Side-chain replacements in a minibinder against a Streptomyces 4'-phosphopantetheinyl transferase

A loop phenylalanine, met by a cluster of binder leucines, marks the site on this target, a Streptomyces protein of the 4'-phosphopantetheinyl transferase family. All structures and binding effects described here are computed, not measured.

Target sequence: ARLRHFGPLVFVPARDPGPRRGPPPGRPAVRGAAVHFSLSHSGDLVLLGLAARPLGVDVEARPAVSVADTVAGSLHPAEGGELAALPPEERPAAFARCWARKEAYLKGTGAGLAGGVARTYVGTGPAPASVPGWSLADVPVPPGFAAAVAVSVPPPLPRPE

Starting binder: MPDIERLVLRDPDDDDPDDRVVLFVVRLGSGRNPRESRRRRRRIRRELELYLEIANENAREDGYGIDDDAAERVLDALEEALDAAD

Computed backbone of the complex, before any changes:
């Protein structure tokens, strides 16, 4: 996997269980800590994310150009400008990337759509923008879709005392 | 290409295994008829259940853990998504 310095999370392709596999199946597992999960589906894809921290995931089919143009006005103004600067044939993919990132972020925060599709810039380009308090990453998915995950950045750890 | 792809997301500069995210990309596909579609969905559920059991056995090494109650909630959410798809 390619090493990235400072900021974006990096996908590490998982082969069958991790490199330090536990005992064979059928043995009671050590109970994990509380886990968060998020699930999204679109078309014939389901995206499920699991983490020890709050997260959101979203998967979106690319819309028709007319739908992307109609909804672009709801995005952050800079994102709307980015889409408008693209050739029309590139806009559906860029819109889907942006929308999936925003939906993942909003699901992770618990704010819902009412709280701010327009307010947080996540970008329409090849990589998500930095968002304070969260790490965003695009998730590899088949052509015709875009997907993203947002996971909260760990705060300074509070003492359980 | 497998029906379920498992991905691990981590910060390369962070050695804490508990700060990893595990993702599953699940392709539902469709059968030739409703009976084949139901069999495919049951197989997908069983395969995901196996991945979750393995992840629990490796919880500390993969940076997450999921107990039986949480795994059942995940599988129930998957069933709801499968039903919504058709």
């Amino acid at each position: 996997a390619r090493l990235r310095h400072f900021g974006p999370l990096v996908f590490v392709p998982a082969r069958d269980p991790g490199p330090r596999r536990g005992p064979p199946p059928g043995r009671p597992a050590v109970r994990g800590a509380a886990v968060h999960f998020s699930l999204s589906h679109s078309g014939d894809l389901v995206l499920l994310g699991l983490a020890a921290r709050p997260l959101g995931v979203d998967v979106e089919a690319r819309p028709a150009v007319s739908v992307a143009d109609t909804v672009a006005g709801s995005l952050h103004p800079a994102e709307g400008g980015e889409l408008a600067a693209l050739p029309p044939e590139e806009r559906p993919a860029a819109f889907a990337r942006c929308w999936a990132r925003k939906e993942a972020y909003l699901k992770g925060t618990g704010a819902g759509l009412a709280g701010g599709v327009a307010r947080t810039y996540v970008g329409t380009g090849p990589a998500p923008a930095s968002v304070p308090g969260w790490s965003l990453a695009d998730v590899p998915v088949p052509p015709g879709f875009a997907a993203a995950v947002a996971v909260s950045v760990p705060p300074p750890l509070p003492r359980p005392e | 290409m497998p029906d379920i792809e498992r991905l691990v997301l981590r910060d390369p500069d962070d050695d804490d295994p508990d700060d990893r995210v595990v993702l599953f990309v699940v392709r539902l596909g469709s059968g030739r008829n409703p009976r084949e579609s139901r069999r495919r969905r049951r197989r997908i559920r069983r395969e995901l259940e196996l991945y979750l059991e393995i992840a629990n056995e490796n919880a500390r090494e993969d940076g997450y853990g999921i107990d039986d109650d949480a795994a059942e909630r995940v599988l129930d959410a998957l069933e709801e998504a499968l039903d919504a798809a058709d």

The binder's first strand forms backbone hydrogen bonds with target Val10 and Val12, beside that phenylalanine, Phe11. Its second strand pairs with target Val46, Leu48 and Leu50, and its second helix covers target Phe37. Every replacement is in the binder, and each mutant is built on the running best, initially the starting design.

1. Phe24→Tyr with Val25→Leu makes no predicted difference to complex formation. Tyr24 keeps the backbone bond to target Leu48 but loses contact with Leu50, while Leu25 reaches target Leu45 and Val141, which valine only grazed. The binder shifts, and gains and losses may cancel. Neither replacement is kept.

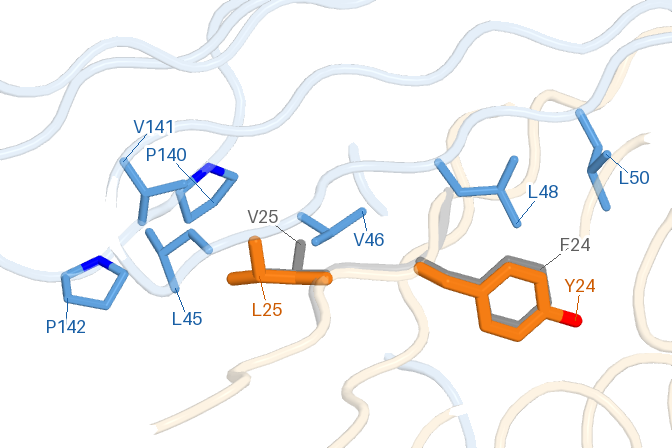
Phe24→Tyr and Val25→Leu near target Leu45, Leu48, Leu50 and Val141, with old side chains gray, new ones orange and target residues blue. These views use one predicted model apiece and draw its polar contacts as dashes; the text goes by what most predictions agree on, which may be fewer bonds.

2. Per the model, Leu28→Ile with Ala59→Ser probably does not alter affinity. Isoleucine, an isomer of leucine, preserves the backbone bond to target Asp44 and the packing against Asp44 and Val46. Position 59 has no lasting target contact either way. The running best stands.

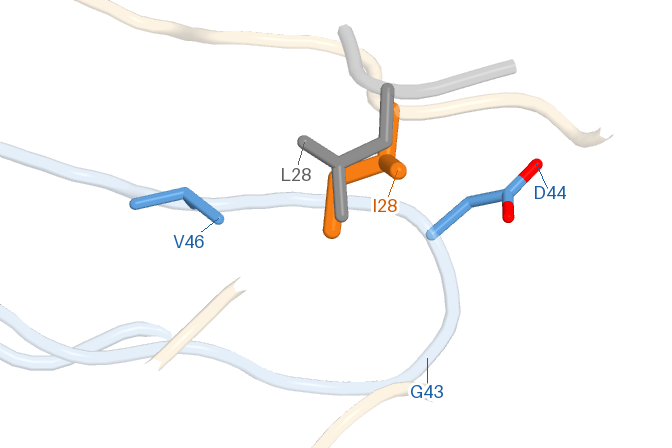
Leu28→Ile beside target Asp44 and Val46, with the old binder superposed on the new pose.

3. Pro12→Val with Arg27→Trp is expected to weaken the complex. Tryptophan adds target Asp44 and Pro142 to arginine's contact with Leu45, but valine loses proline's hold on target Val10, and the binder moves. Either a less rigid loop or the bulky indole could be responsible. Both are discarded.

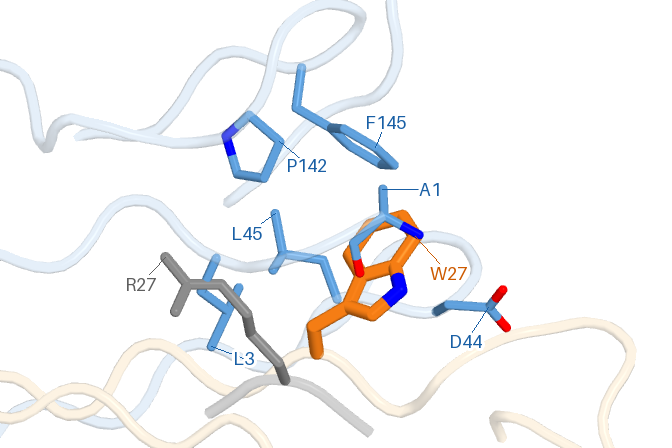
Arg27→Trp near target Asp44, Leu45 and Pro142, with the old binder overlaid on the new pose.

4. The binder with Arg10→Gln and Arg73→Leu should, by prediction, bind about as avidly as the running best. Despite some repositioning, Gln10 retains the backbone bond to target Val10 and contact with Val12, and Leu73 still rests on target Phe37. Neither site appears to need a positive charge. The mutant is not adopted.

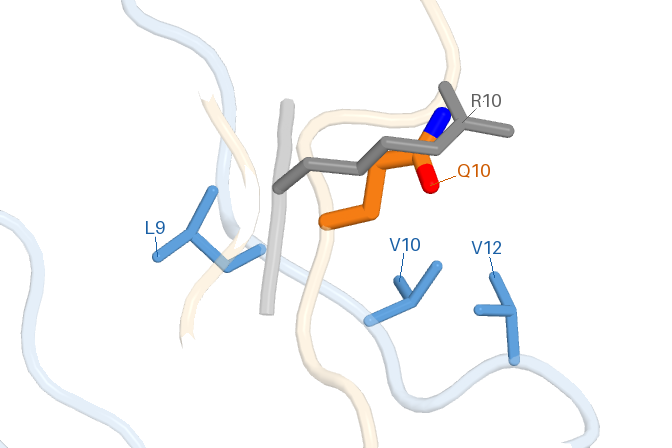
Arg10→Gln beside target Leu9, Val10 and Val12.

5. Computation places Val26→Ile with Val74→Ile above the running best. Ile26 keeps valine's backbone bond and packing with target Val46. In an adjusted pose, Ile74 reaches target Leu50 as well as Phe37 and Leu48. Slightly larger branched side chains plausibly fill this hydrophobic face better, although their separate effects are unknown. Both are carried forward.

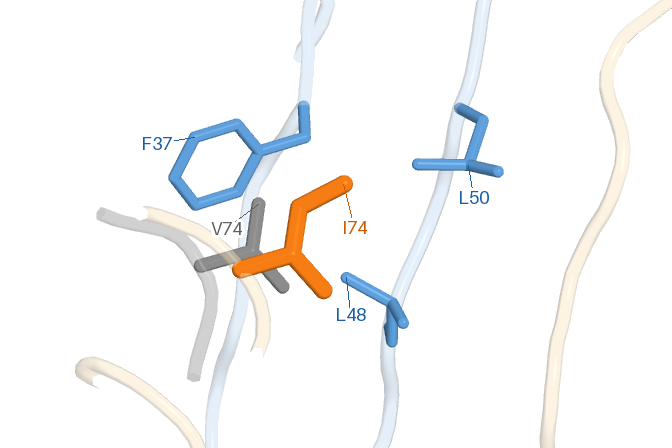
Val74→Ile against target Phe37, Leu48 and Leu50.

6. The predicted binding outcome for Glu53→Arg with Tyr64→Ile is a wash. Position 53 makes no stable target contact with either charge, and isoleucine gives up only tyrosine's marginal touch on target Ala52. Little changes at the interface, and neither is retained.

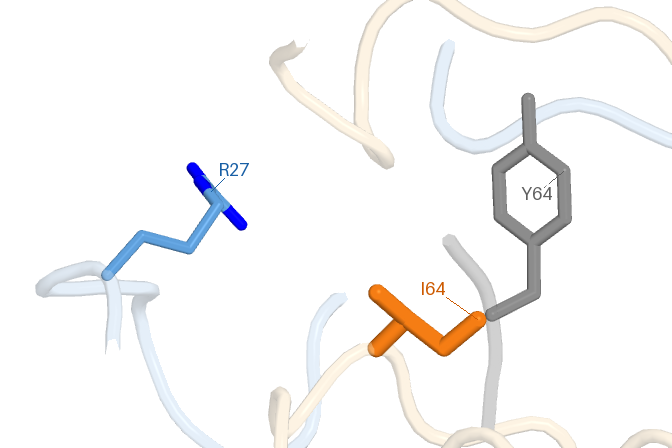
Tyr64→Ile with target Arg27, the old binder superposed on the new pose.

7. Leu52→Ala with Leu78→Asn brings a computed loss in binding. The leucines only brush the target, the first at Leu50 and the second at Leu39 and Val46. Only the Val46 touch survives, and a new salt bridge from binder Arg27 to target Asp44 does not compensate. The leucines may support the binder's own core, so contacts alone say little here. Both leucines stay.

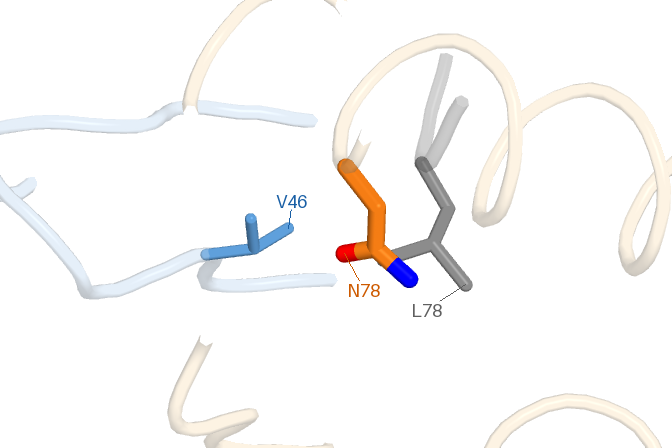
Leu78→Asn near target Val46, with the old binder overlaid on the new pose.

8. In the model, Val8→Lys with Asn58→Gln probably lowers affinity. Valine's backbone bond and packing with target Val12 disappear as the binder shifts, and lysine merely grazes target Leu3. Gln58 gains only a faint touch on target Pro8. A long, charged side chain may fit this strand poorly. The mutant is dropped.

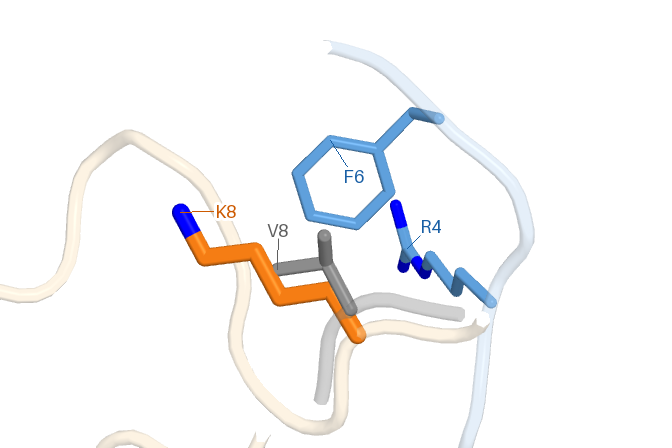
Val8→Lys near target Arg4 and Phe6, with the old binder superposed on the new pose.

9. Val8→Phe with Glu53→Leu is expected to loosen the complex. Phenylalanine leaves target Val12 for Pro8 and Leu9, while position 53 stays clear of the target. Binder Leu7 loses target Phe11, and binder Leu9 loses target Leu9 and Val10, suggesting that the ring displaces the first strand. Neither is kept.

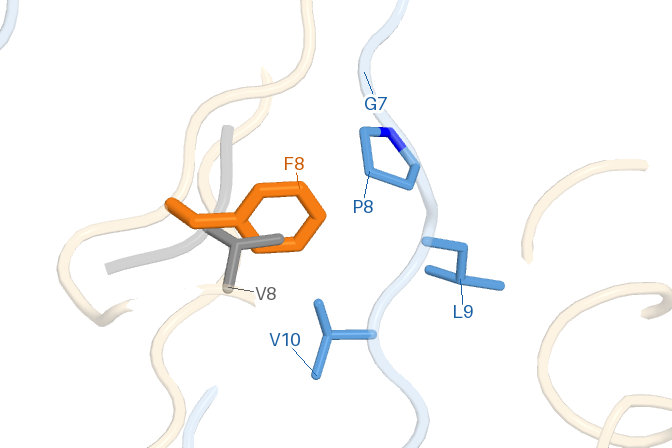
Val8→Phe near target Pro8, Leu9 and Val10, with the old binder overlaid on the new pose.

10. The binder with Asp18→Glu and Tyr64→Phe is predicted to bind more avidly than the running best. Both old residues only skimmed target Ala52. Glu18 now makes a backbone hydrogen bond to target Arg53, and Phe64 settles against target Val35, Leu50, Ala51 and Ala52. Losing the hydroxyl may let the ring enter this nonpolar patch, which isoleucine did not reach. Although binder Arg10 loses its backbone bond to target Val10, both replacements are carried forward.

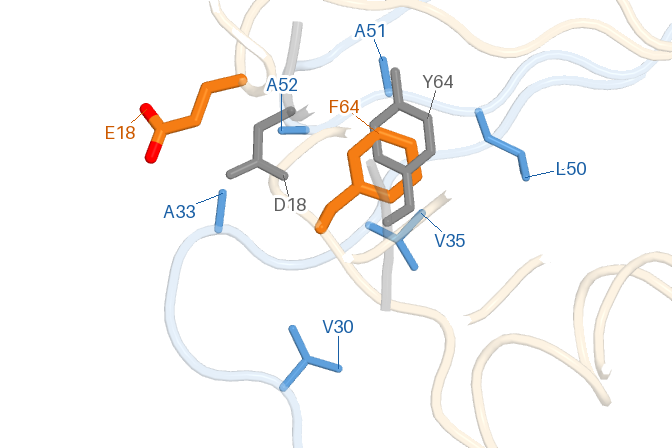
Tyr64→Phe and Asp18→Glu with target Val35, Leu50, Ala51 and Ala52.

11. Modelling places Glu18→Gln with Val21→Thr about level with the running best. Threonine, shaped like valine, still meets target Val151. Glutamine loses the bond to target Arg53, while binder Arg10 regains its bond to target Val10, perhaps an even trade. The running best is unchanged.

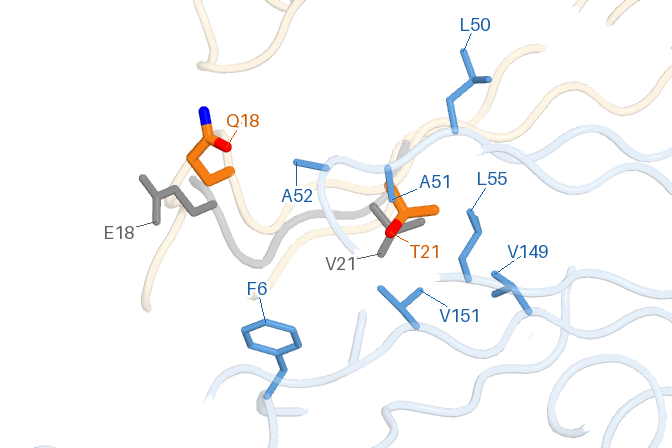
Val21→Thr and Glu18→Gln near target Ala51, Ala52 and Val151.

12. The computed binding outcome for Asp19→Asn with Asp62→Glu is a gain. Asn19 stays against target Phe6 but exchanges salt bridges with target Arg4 and Arg53 for a hydrogen bond to Arg53. Position 62 remains off the interface. Binder Leu9 recovers its packing, and binder Arg10 its backbone bond, with target Val10, though other contacts lapse. The contacts do not clearly explain the gain. Both are carried forward.

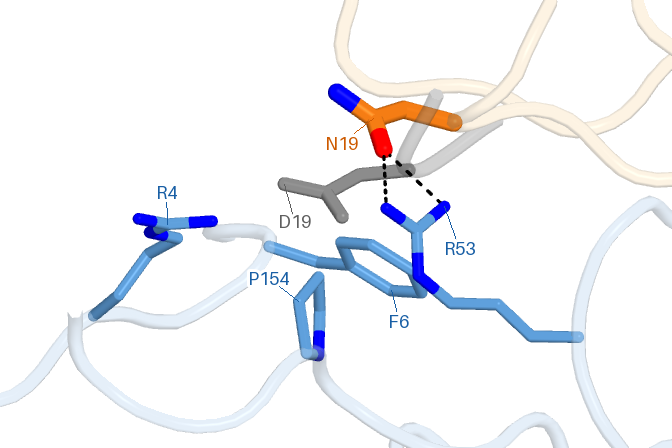
Asp19→Asn among target Arg4, Phe6 and Arg53.

13. Leu7→Tyr with Ala70→Leu gives a predicted loss in complex formation. Tyrosine keeps target Pro140 but trades Phe11 for Phe6, and binder Val8 parts from target Val12 as the binder moves. Leu70 extends alanine's light touch on target Val35 into packing with Gly32, Val35 and Phe37, apparently too little to offset the disturbed strand. Both are rejected.

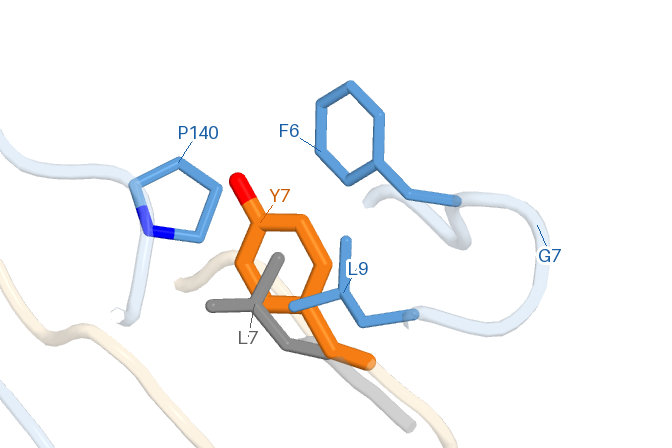
Leu7→Tyr near target Phe6, Leu9 and Pro140, with the old binder superposed on the new pose.

14. According to the model, Val8→Ala with Val22→Ser probably leaves affinity unaltered. Ser22 preserves the backbone bond to target Leu50. Ala8 loses both the bond and the packing with target Val12, so losing these cannot alone explain the lysine and phenylalanine mutants; side-chain size may matter more. The valines are retained.

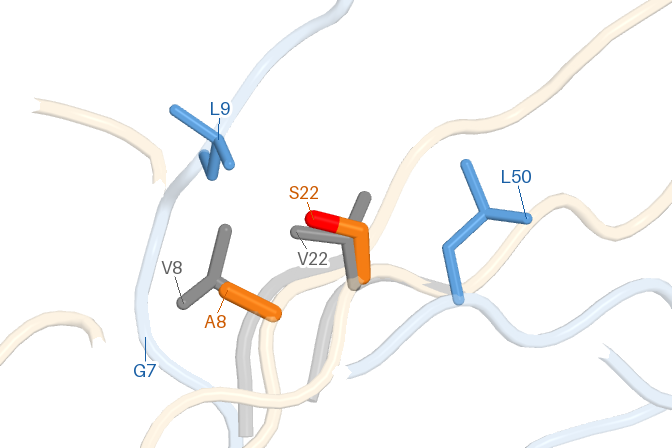
Val8→Ala and Val22→Ser near target Gly7, Leu9 and Leu50, with the old binder overlaid on the new pose.

15. Glu18→Leu with Ile74→Leu is expected to weaken the complex greatly. Leu74 covers target Phe37, Leu48 and Leu50, much as isoleucine first did. Leu18, however, abandons target Ala52 and Arg53 for Phe11, Ser135, Val149 and Val151, and binder Leu9 loses target Val10 and Ala137. The newly hydrophobic loop may compete for the first strand's surface. Neither is adopted.

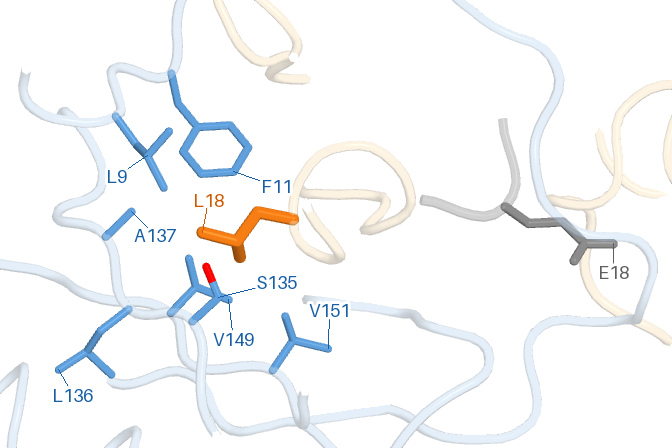
Glu18→Leu near target Phe11, Ser135, Val149 and Val151, with the old binder superposed on the new pose.

16. The binder with Asp11→Ile and Ala81→Trp is predicted to bind far less avidly than the running best. Tryptophan meets target His41, as alanine did. Asp11 lay loosely along target Phe6 to Leu9, whereas isoleucine moves to target Val151, and binder Leu9, Arg10 and Pro12 lose packing with target Val10 or Val12. Another hydrophobic residue may be rerouting this loop, though tryptophan's bulk could contribute. Both are discarded.

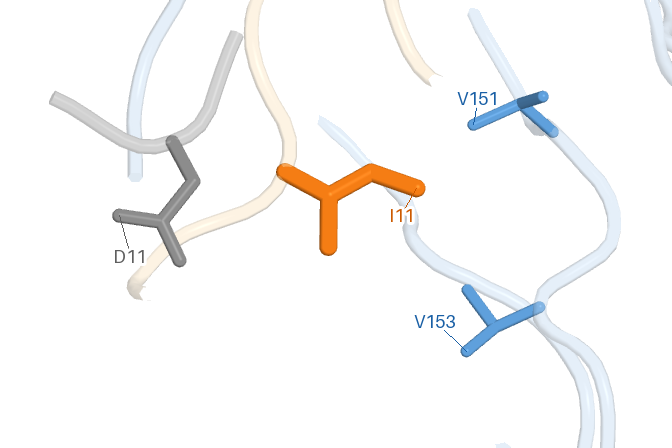
Asp11→Ile near target Val151 and Val153, with the old binder overlaid on the new pose.

17. Computation ranks Glu61→His with Gly63→Asn below the running best. Histidine reaches target Asp16 from a previously uninvolved position, and Asn63 keeps only glycine's slight contact with target Ala52, losing Ala33. Binder Glu18 and Asn19 lose packing with target Ala52 and Phe6, respectively. Glycine's flexibility may help shape this loop. Neither is kept.

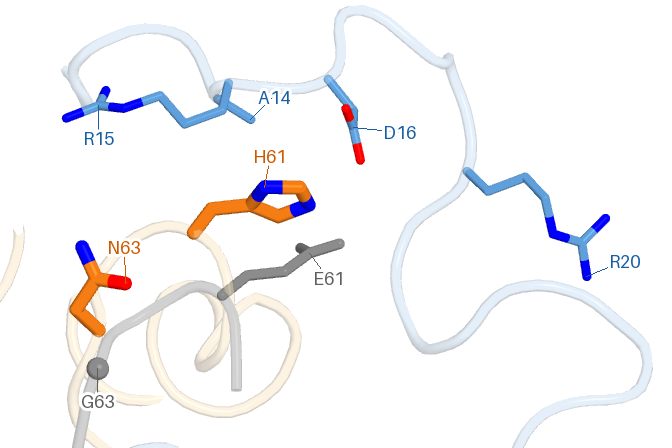
Glu61→His and Gly63→Asn near target Arg15, Asp16 and Arg20.

The best design overall is mutant 12, which carries Asp18→Glu, Asp19→Asn, Val26→Ile, Asp62→Glu, Tyr64→Phe and Val74→Ile. It is predicted to bind far better than the start, with a confidently modelled interface.

Final binder: MPDIERLVLRDPDDDDPENRVVLFVIRLGSGRNPRESRRRRRRIRRELELYLEIANENAREEGFGIDDDAAERILDALEEALDAAD

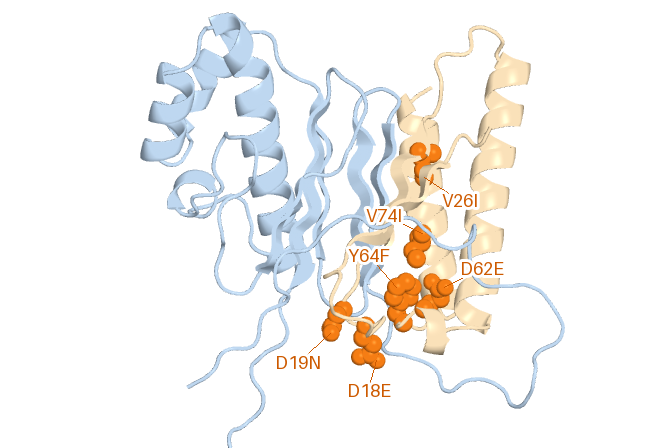
The final complex, with the target pale blue, the binder pale orange and side chains that differ from the start as orange spheres.

The predictions favor a binder that pairs its backbone with target Val10, Val12, Asp44, Val46, Leu48 and Leu50 and covers the nearby hydrophobic surface. They favor leucines at binder positions 7, 9 and 23 around target Phe11, isoleucines at 26 and 74 against target Val46, Phe37 and Leu48, and phenylalanine at 64 between target Val35 and Ala52. Near target Arg53, binder positions 18 and 19 suit polar residues, with no evident need for a salt bridge.

Because the replacements come in pairs, the cautions are inferences. The predictions disfavor large side chains at binder position 8, tyrosine at 7, hydrophobic residues at 11 and 18, and giving up Pro12, Gly63 or the leucines at 52 and 78. Above all, they disfavor new contacts that come at the cost of the first strand's fit along target Val10 to Val12.